User: The target is a DUF4440 domain-containing protein from Actinomycetes.

Target sequence: MTTNLESDQAAVSAVPGQIVAAWAEQDGDAFARTFTPDGTMILPGVYRKGQDEIRTYMTAAFAGTLAHTRVTGAPIDLRFLTPDCALVITKGGVLAPGETEVPAERAIRATWVVVRRDDGWRLAAYQNSPVTEP

Starting nanobody, numbered sequentially: QVQLQESGGGLVQAGGSLRLSCAASGNTSSINIMGWYRQAPGKEREFVASIWGEVITLYADSVKGRFTISRDNAKNTVYLQMNSLKPEDTAVYYCAVVLANPRRPNGGTRYWGQGTQVTVSS

A model of the two together, with the target as the first chain:
Amino acid sequence: MTTNLESDQAAVSAVPGQIVAAWAEQDGDAFARTFTPDGTMILPGVYRKGQDEIRTYMTAAFAGTLAHTRVTGAPIDLRFLTPDCALVITKGGVLAPGETEVPAERAIRATWVVVRRDDGWRLAAYQNSPVTEP
Amino acid sequence: QVQLQESGGGLVQAGGSLRLSCAASGNTSSINIMGWYRQAPGKEREFVASIWGEVITLYADSVKGRFTISRDNAKNTVYLQMNSLKPEDTAVYYCAVVLANPRRPNGGTRYWGQGTQVTVSS
């Protein structure tokens, strides 16, 4: 049976949506569950591997530096490297309370490695970089 | 619940152009992907084009280079510009949207419009 590329695009697009929703709820566990069991997250100054490390980091962040924030990211590229592996590129960033757009100086681009598993598409690796130079 | 209203269909001679529009209304805040499908008499409904966000497009091979999908997120409206139309493009064209469900990583609910007829005469 041939996998429908259109339906795979929809499933892949739900992965960034899941991260946005978990962040809006300030829910570190929901955030971590988006990743594969051994998935990796790289942020400026941060490397975490596996759902437990990611959950711990994000739960603490939501209680502190990321409290009451939201995150946004618009897709700017999608490529299927194999039928079971997609790259998504987004541009966005963290929204401070009351912000509706990410200020240019805090904008990021991110790469999302999304993989097909028995239980659906999951985030195998996430990494971002600032759009502007320091 | 999302309601979809297509417009812009009609009769056109081969080589001509049409522009389809589909406006979404109702509970639109979770619309993720918008797209177009078509169904010719006696055939299965087939994918034509989709757009995720404003820039991530996907086209069926049969329409690449001739059709262009675009989207106005502020209006929750998707468009299909159809150029160089062929008699084989004759079909009922359906708008579709996928509403995201972040609690289901592979999930989303697809909603369909009522369709608009496109007829391309030779």
């Amino acid at each position: 049976m041939t996998t429908n590329l259109e339906s795979d695009q929809a499933a892949v697009s739900a992965v960034p949506g899941q991260i946005v929703a978990a962040w809006a709820e300030q829910d570190g566990d929901a955030f971590a569950r988006t990743f594969t069991p051994d998935g990796t997250m790289i942020l400026p100054g941060v490397y975490r591997k596996g759902q437990d490390e990611i959950r711990t980091y994000m739960t603490a962040a939501f209680a502190g530096t990321l409290a009451h924030t939201r995150v946004t990211g618009a897709p700017i590229d999608l490529r299927f490297l194999t039928p079971d592996c997609a790259l998504v590129i987004t541009k966005g960033g963290v929204l401070a309370p009351g912000e509706t757009e990410v200020p240019a100086e805090r904008a990021i681009r991110a790469t999302w490695v999304v993989v097909r598993r028995d239980d659906g598409w999951r985030l195998a690796a996430y990494q971002n970089s600032p759009v502007t130079e320091p | 619940q999302v309601q979809l209203q297509e417009s812009g269909g009609g009769l056109v001679q081969a080589g001509g152009s049409l522009r389809l529009s589909c406006a979404a209304s109702g509970n639109t805040s979770s619309i993720n992907i918008m797209g177009w499908y078509r169904q010719a008499p006696g055939k299965e409904r087939e994918f034509v084009a989709s757009i995720w966000g404003e820039v991530i497009t996907l086209y069926a091979d049969s329409v690449k280079g001739r059709f262009t999908i675009s989207r106005d997120n502020a209006k929750n409206t998707v468009y299909l510009q159809m150029n160089s139309l062929k008699p084989e493009d004759t079909a009922v064209y359906y708008c579709a949207v996928v509403l995201a469900n972040p609690r289901r990583p592979n999930g989303g609910t697809r909603y369909w419009g009522q369709g608009t007829q496109v007829t391309v005469s030779s």

Expert: All structures and outcomes here are computational predictions, not laboratory measurements.

User: The binder's CDR3 residue Asn106 hydrogen-bonds to the backbone of target Asp119 and Trp121 and rests against Gly120. What does asparagine 106 to leucine do?

Expert: It is predicted to impair binding severely. No reliable pose emerges, perhaps because a branched, nonpolar side chain fits poorly against exposed backbone.

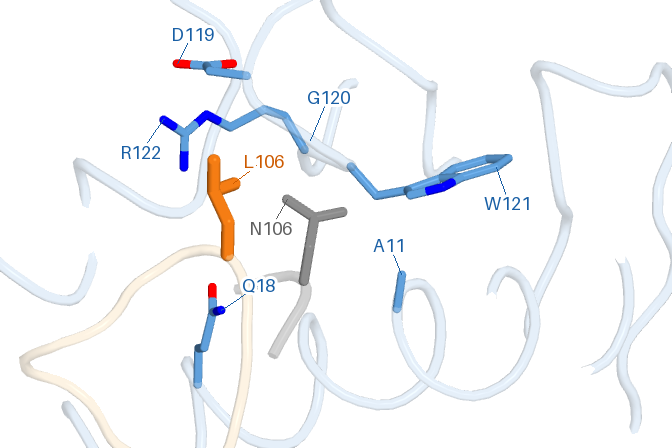
Asparagine 106 to leucine near target Asp119, Gly120 and Trp121, with the old side chain gray, the new orange and target residues blue. Dashes in these pictures mark polar contacts in a single prediction; the text goes by what most predictions agree on, which may be fewer bonds.

User: In CDR2, Val55 touches target Ile76. What about valine 55 to leucine?

Expert: The substitution is predicted to be tolerated, without gain. Leucine meets the same Ile76, so its extra carbon apparently adds little. The parent sequence keeps valine.

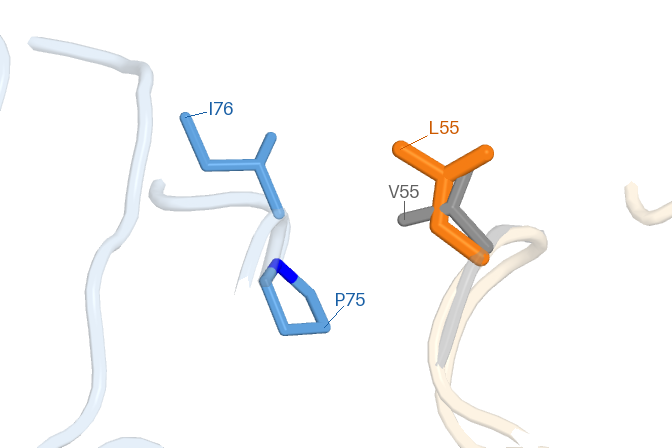
Valine 55 to leucine beside target Pro75 and Ile76.

User: Neighboring Ile56 lies along a target strand, from Pro75 to Leu78. And isoleucine 56 to proline?

Expert: This design is expected to be a much weaker binder. Its placement is uncertain; proline probably distorts the backbone and covers less of the strand.

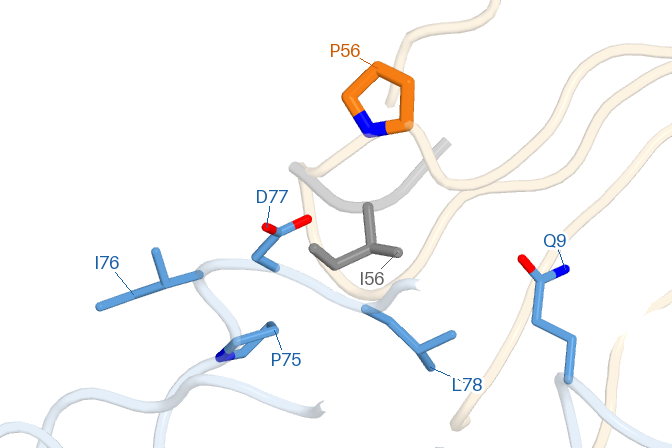
Isoleucine 56 to proline beside target Pro75 through Leu78.

User: Trp52, also in CDR2, contacts target Ser13, Pro16, Pro75, Leu78 and Val88. How does tryptophan 52 to lysine fare?

Expert: It is predicted to be highly damaging, and the complex cannot be modelled with confidence. A flexible, charged chain likely suits this mostly nonpolar patch poorly.

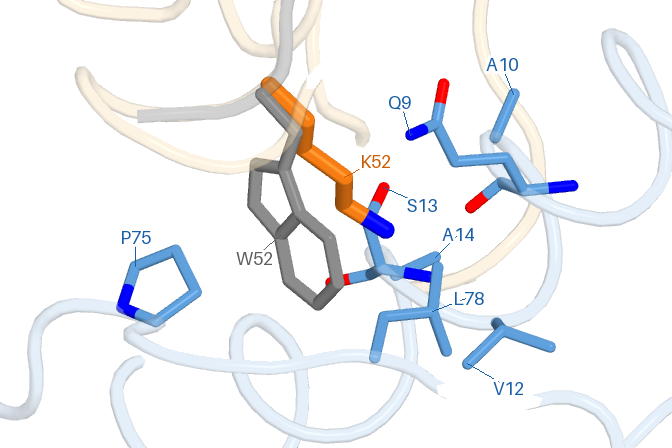
Tryptophan 52 to lysine, overlaid on the earlier pose, near target Ser13, Pro75 and Leu78.

User: CDR3's Arg110 forms a salt bridge with Glu6 on the target's helix. What follows from arginine 110 to asparagine?

Expert: Predicted binding is greatly impaired, with no dependable pose. Asparagine is short and neutral, so losing the charge pair is the likely cause.

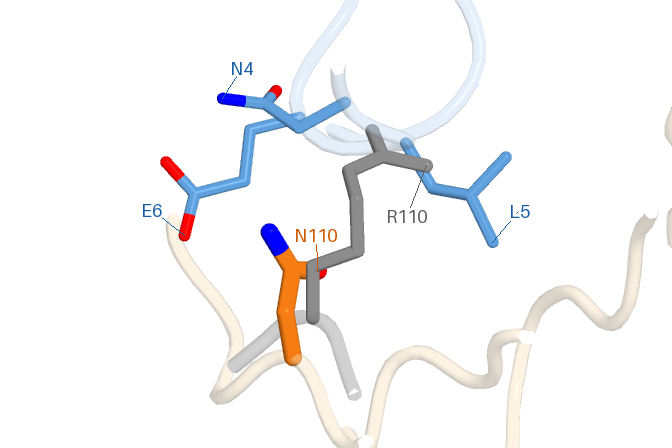
Arginine 110 to asparagine near target Leu5 and Glu6.

User: Back at Trp52, which spans the target's helix and strands, what about tryptophan 52 to isoleucine?

Expert: A far weaker binder is expected. Again no convincing arrangement appears, which suggests that being nonpolar is insufficient and the broad ring matters.

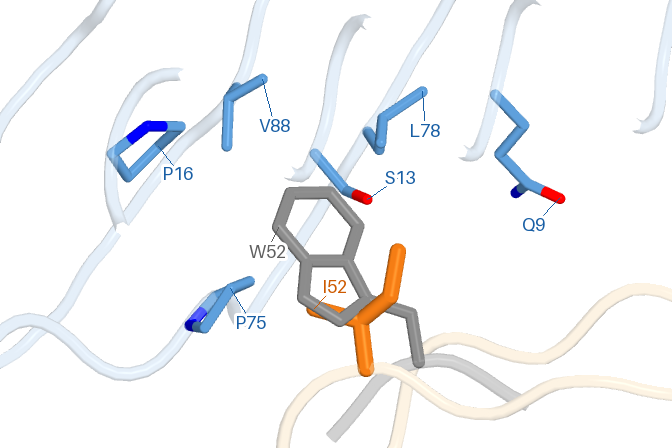
Tryptophan 52 to isoleucine among target Ser13, Pro16, Pro75, Leu78 and Val88.

User: Against the target's Pro75 to Leu78 stretch, what does isoleucine 56 to phenylalanine do?

Expert: It is predicted to be very damaging. The binder has no clear placement, possibly because a rigid ring cannot fit where isoleucine sits.

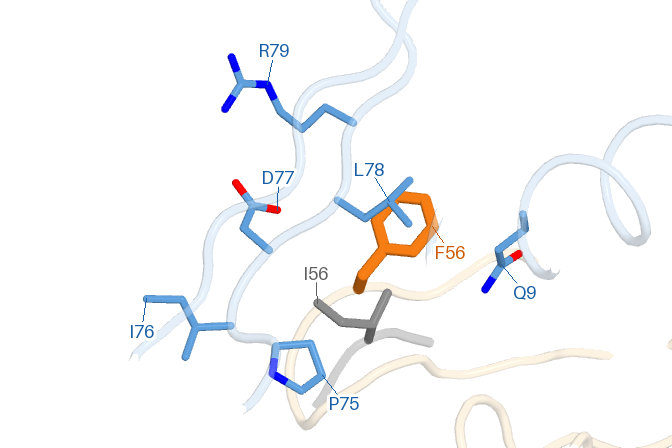
Isoleucine 56 to phenylalanine alongside target Pro75 through Arg79.

User: And isoleucine 56 to alanine, facing that same strand?

Expert: That too is predicted to impair binding sharply, leaving the pose unresolved. A lone methyl group presumably fills too little space.

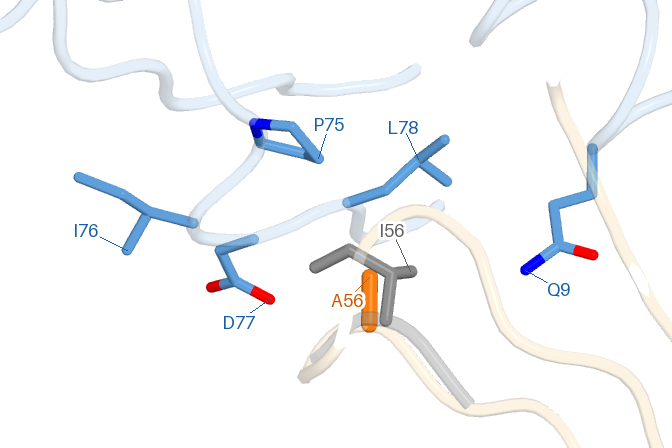
Isoleucine 56 to alanine opposite target Pro75 through Leu78.

User: Ala100 in CDR3 has no steady target contact. What about alanine 100 to glutamine?

Expert: This is predicted to improve binding, and it enters the parent sequence. Glutamine grazes target Gly17, while binder Tyr37 loses its packing against Glu6. Longer reach toward the helix may help, though so light a contact hardly explains the gain.

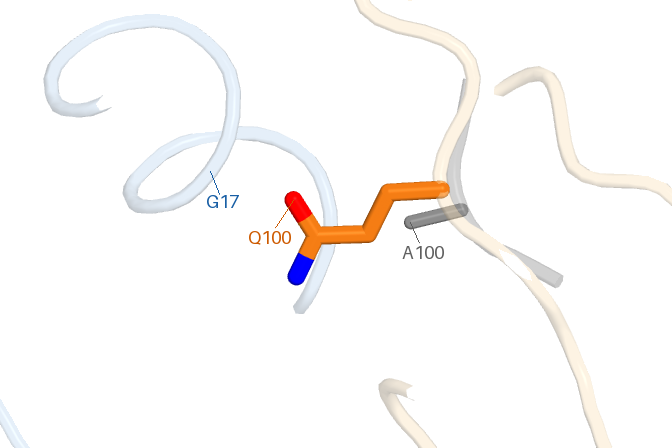
Alanine 100 to glutamine near target Gly17.

User: Val98 in CDR3 also lacks a stable contact. How does valine 98 to isoleucine compare?

Expert: Predicted binding is essentially unchanged, so valine stays. Isoleucine brushes target Ala10, and binder Tyr37 and Trp52 gain contact with Glu6 and Pro16 respectively, apparently to little effect.

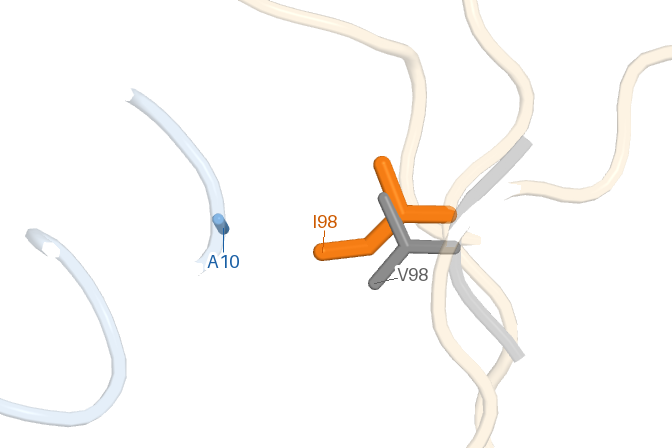
Valine 98 to isoleucine near target Ala10.

User: With Gln100 present, Asn106 rests against target Gly120 and Trp121, hydrogen-bonding to the latter's backbone. What does asparagine 106 to leucine do here?

Expert: It is again predicted to be severely damaging. Leucine only skims target Ala11, Gln18 and Gly120, and seems unable to settle where asparagine does.

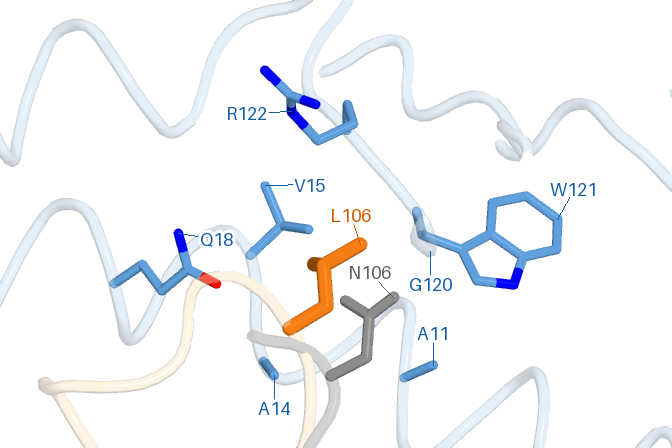
Asparagine 106 to leucine near target Ala11, Gln18, Gly120 and Trp121.

User: Gly108 in CDR3 makes no lasting target contact. What about glycine 108 to valine?

Expert: This design is expected to be a stronger binder and becomes the parent sequence. Valine lightly touches target Ala10 and Ala14. Binder Gln100 gains a hydrogen bond to Ala14's backbone, Asn106's backbone gains one to Gln18, and Tyr37 regains its packing against Glu6. Valine may steady the loop against the helix.

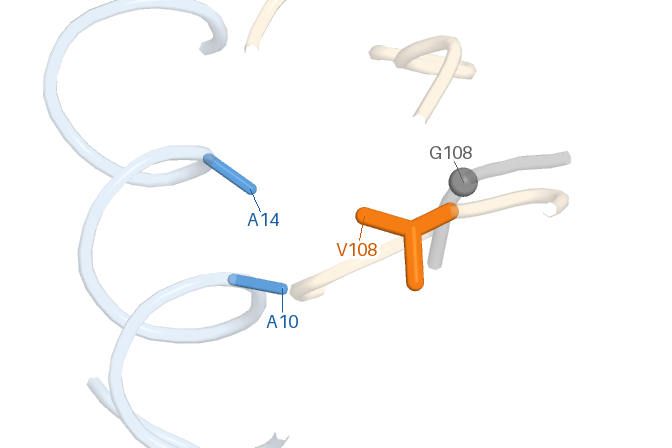
Glycine 108 to valine beside target Ala10 and Ala14.

User: Asn106 now hydrogen-bonds to target Gln18 and Trp121's backbone, and lies against Gly120 and Trp121. And asparagine 106 to glycine?

Expert: It is predicted to be tolerated, with no advantage, so asparagine remains. Glycine keeps only faint contact with Gln18, and binder Gln100 loses its bond to Ala14. Asparagine's bonds thus look dispensable in this parent sequence, and leucine's problem may be its nonpolar bulk.

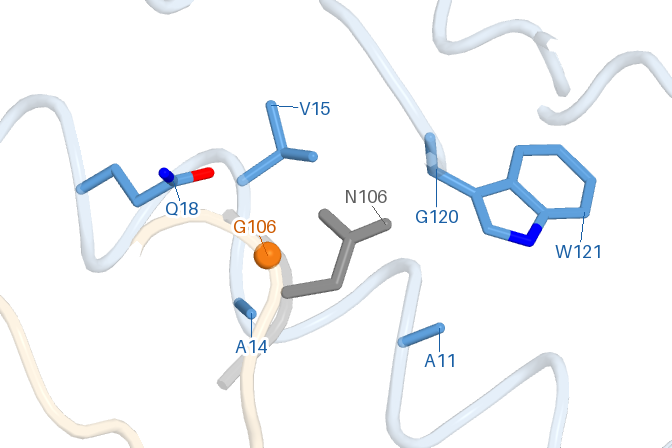
Asparagine 106 to glycine near target Gln18, Gly120 and Trp121.

User: Returning to Ile56 on the target's Pro75 to Leu78 strand, what about isoleucine 56 to tyrosine?

Expert: A much weaker binder is expected. No trustworthy pose results; like phenylalanine, tyrosine is probably too bulky.

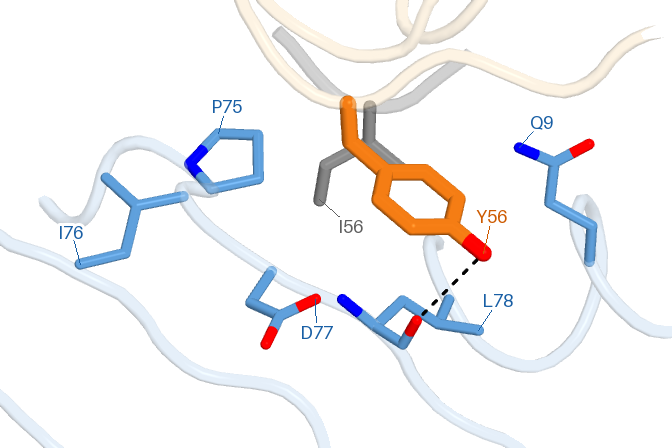
Isoleucine 56 to tyrosine beside target Pro75 through Leu78.

User: Ile31 in CDR1 has no consistent target contact. What does isoleucine 31 to serine do?

Expert: It is predicted to be advantageous and joins the parent sequence. Serine grazes target Gly73, Ala74 and Pro75. Binder Ile33 gains contact with Ser13, and Val108 with Ala10, while Asn32 and Gln100 lose hydrogen bonds to Ser13 and Ala14, and Pro102 leaves Ala21. A smaller residue may let the binder reseat, but these mixed changes give no clear explanation.

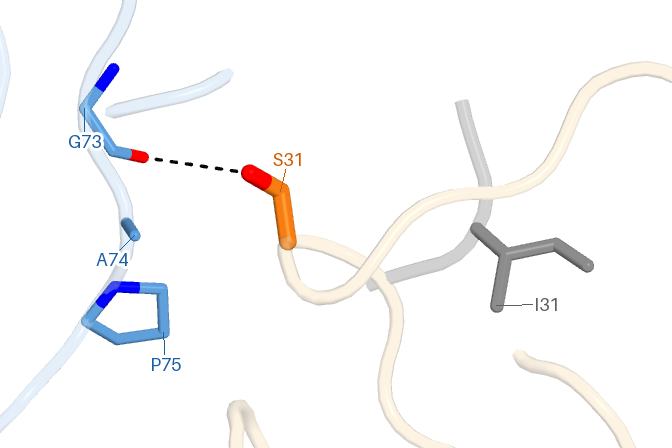
Isoleucine 31 to serine near target Gly73, Ala74 and Pro75, with the old binder overlaid on the new pose.

User: Leu58 in CDR2 sits against target Leu5 and Glu6. What about leucine 58 to lysine?

Expert: It is predicted to impair binding greatly, so leucine stays. Lysine makes only glancing contact with target Asn4 and Gln9. Binder Phe47 loses Glu6, and Ser50 its hydrogen bond to Gln9, although Gln100 bonds to Ser13's backbone and Pro102 regains Ala21. Nonpolar packing seems to matter more here than a positive charge near Glu6.

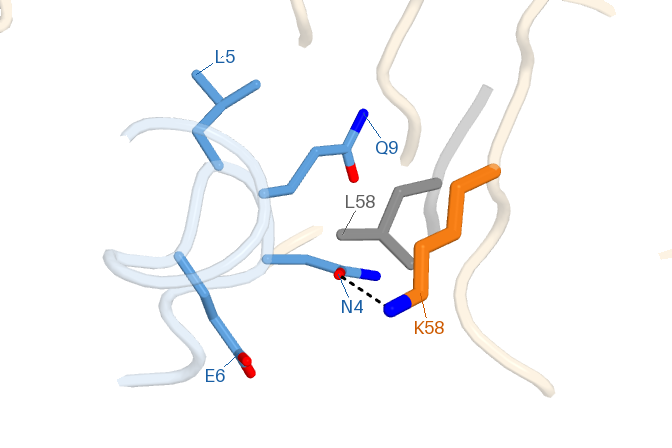
Leucine 58 to lysine near target Asn4, Leu5, Glu6 and Gln9.

User: Which design is best overall?

Expert: The one combining alanine 100 to glutamine, glycine 108 to valine and isoleucine 31 to serine. It is expected to be a far stronger binder than the start, with a confidently modelled interface.

Final sequence: QVQLQESGGGLVQAGGSLRLSCAASGNTSSSNIMGWYRQAPGKEREFVASIWGEVITLYADSVKGRFTISRDNAKNTVYLQMNSLKPEDTAVYYCAVVLQNPRRPNGVTRYWGQGTQVTVSS

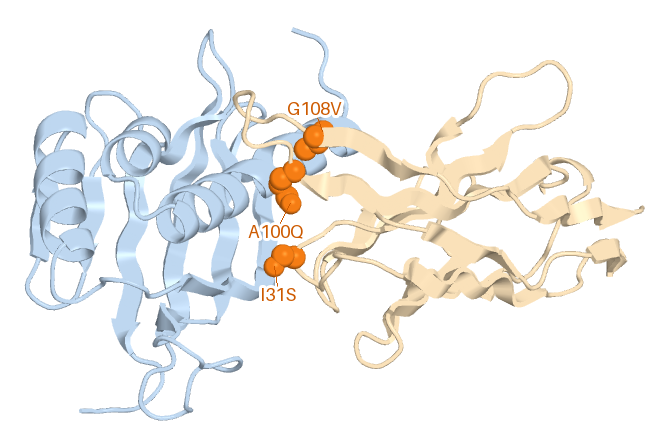
The final complex, target pale blue and binder pale orange, with side chains that differ from the start as orange spheres.

User: What does this target want from a binder?

Expert: The predictions favor a broad aromatic at binder position 52, bridging target Ser13, Pro75, Leu78 and Val88, and isoleucine at 56 along the strand. At the helix's start, they favor leucine at 58 against Leu5 and Glu6, and arginine at 110 pairing with Glu6. Binder Ile33, Tyr37, Phe47 and Ser50 also contact this helix, though their substitution is untested.

The predicted gains come from positions that initially lack steady contacts: small, polar serine at 31, longer glutamine at 100 by target Ala14 and Gly17, and compact, nonpolar valine at 108 against Ala10. Leucine at 55, isoleucine at 98 and glycine at 106 appear neutral. The predictions argue against lysine or isoleucine at 52, proline, alanine, phenylalanine or tyrosine at 56, lysine at 58, leucine at 106 and asparagine at 110.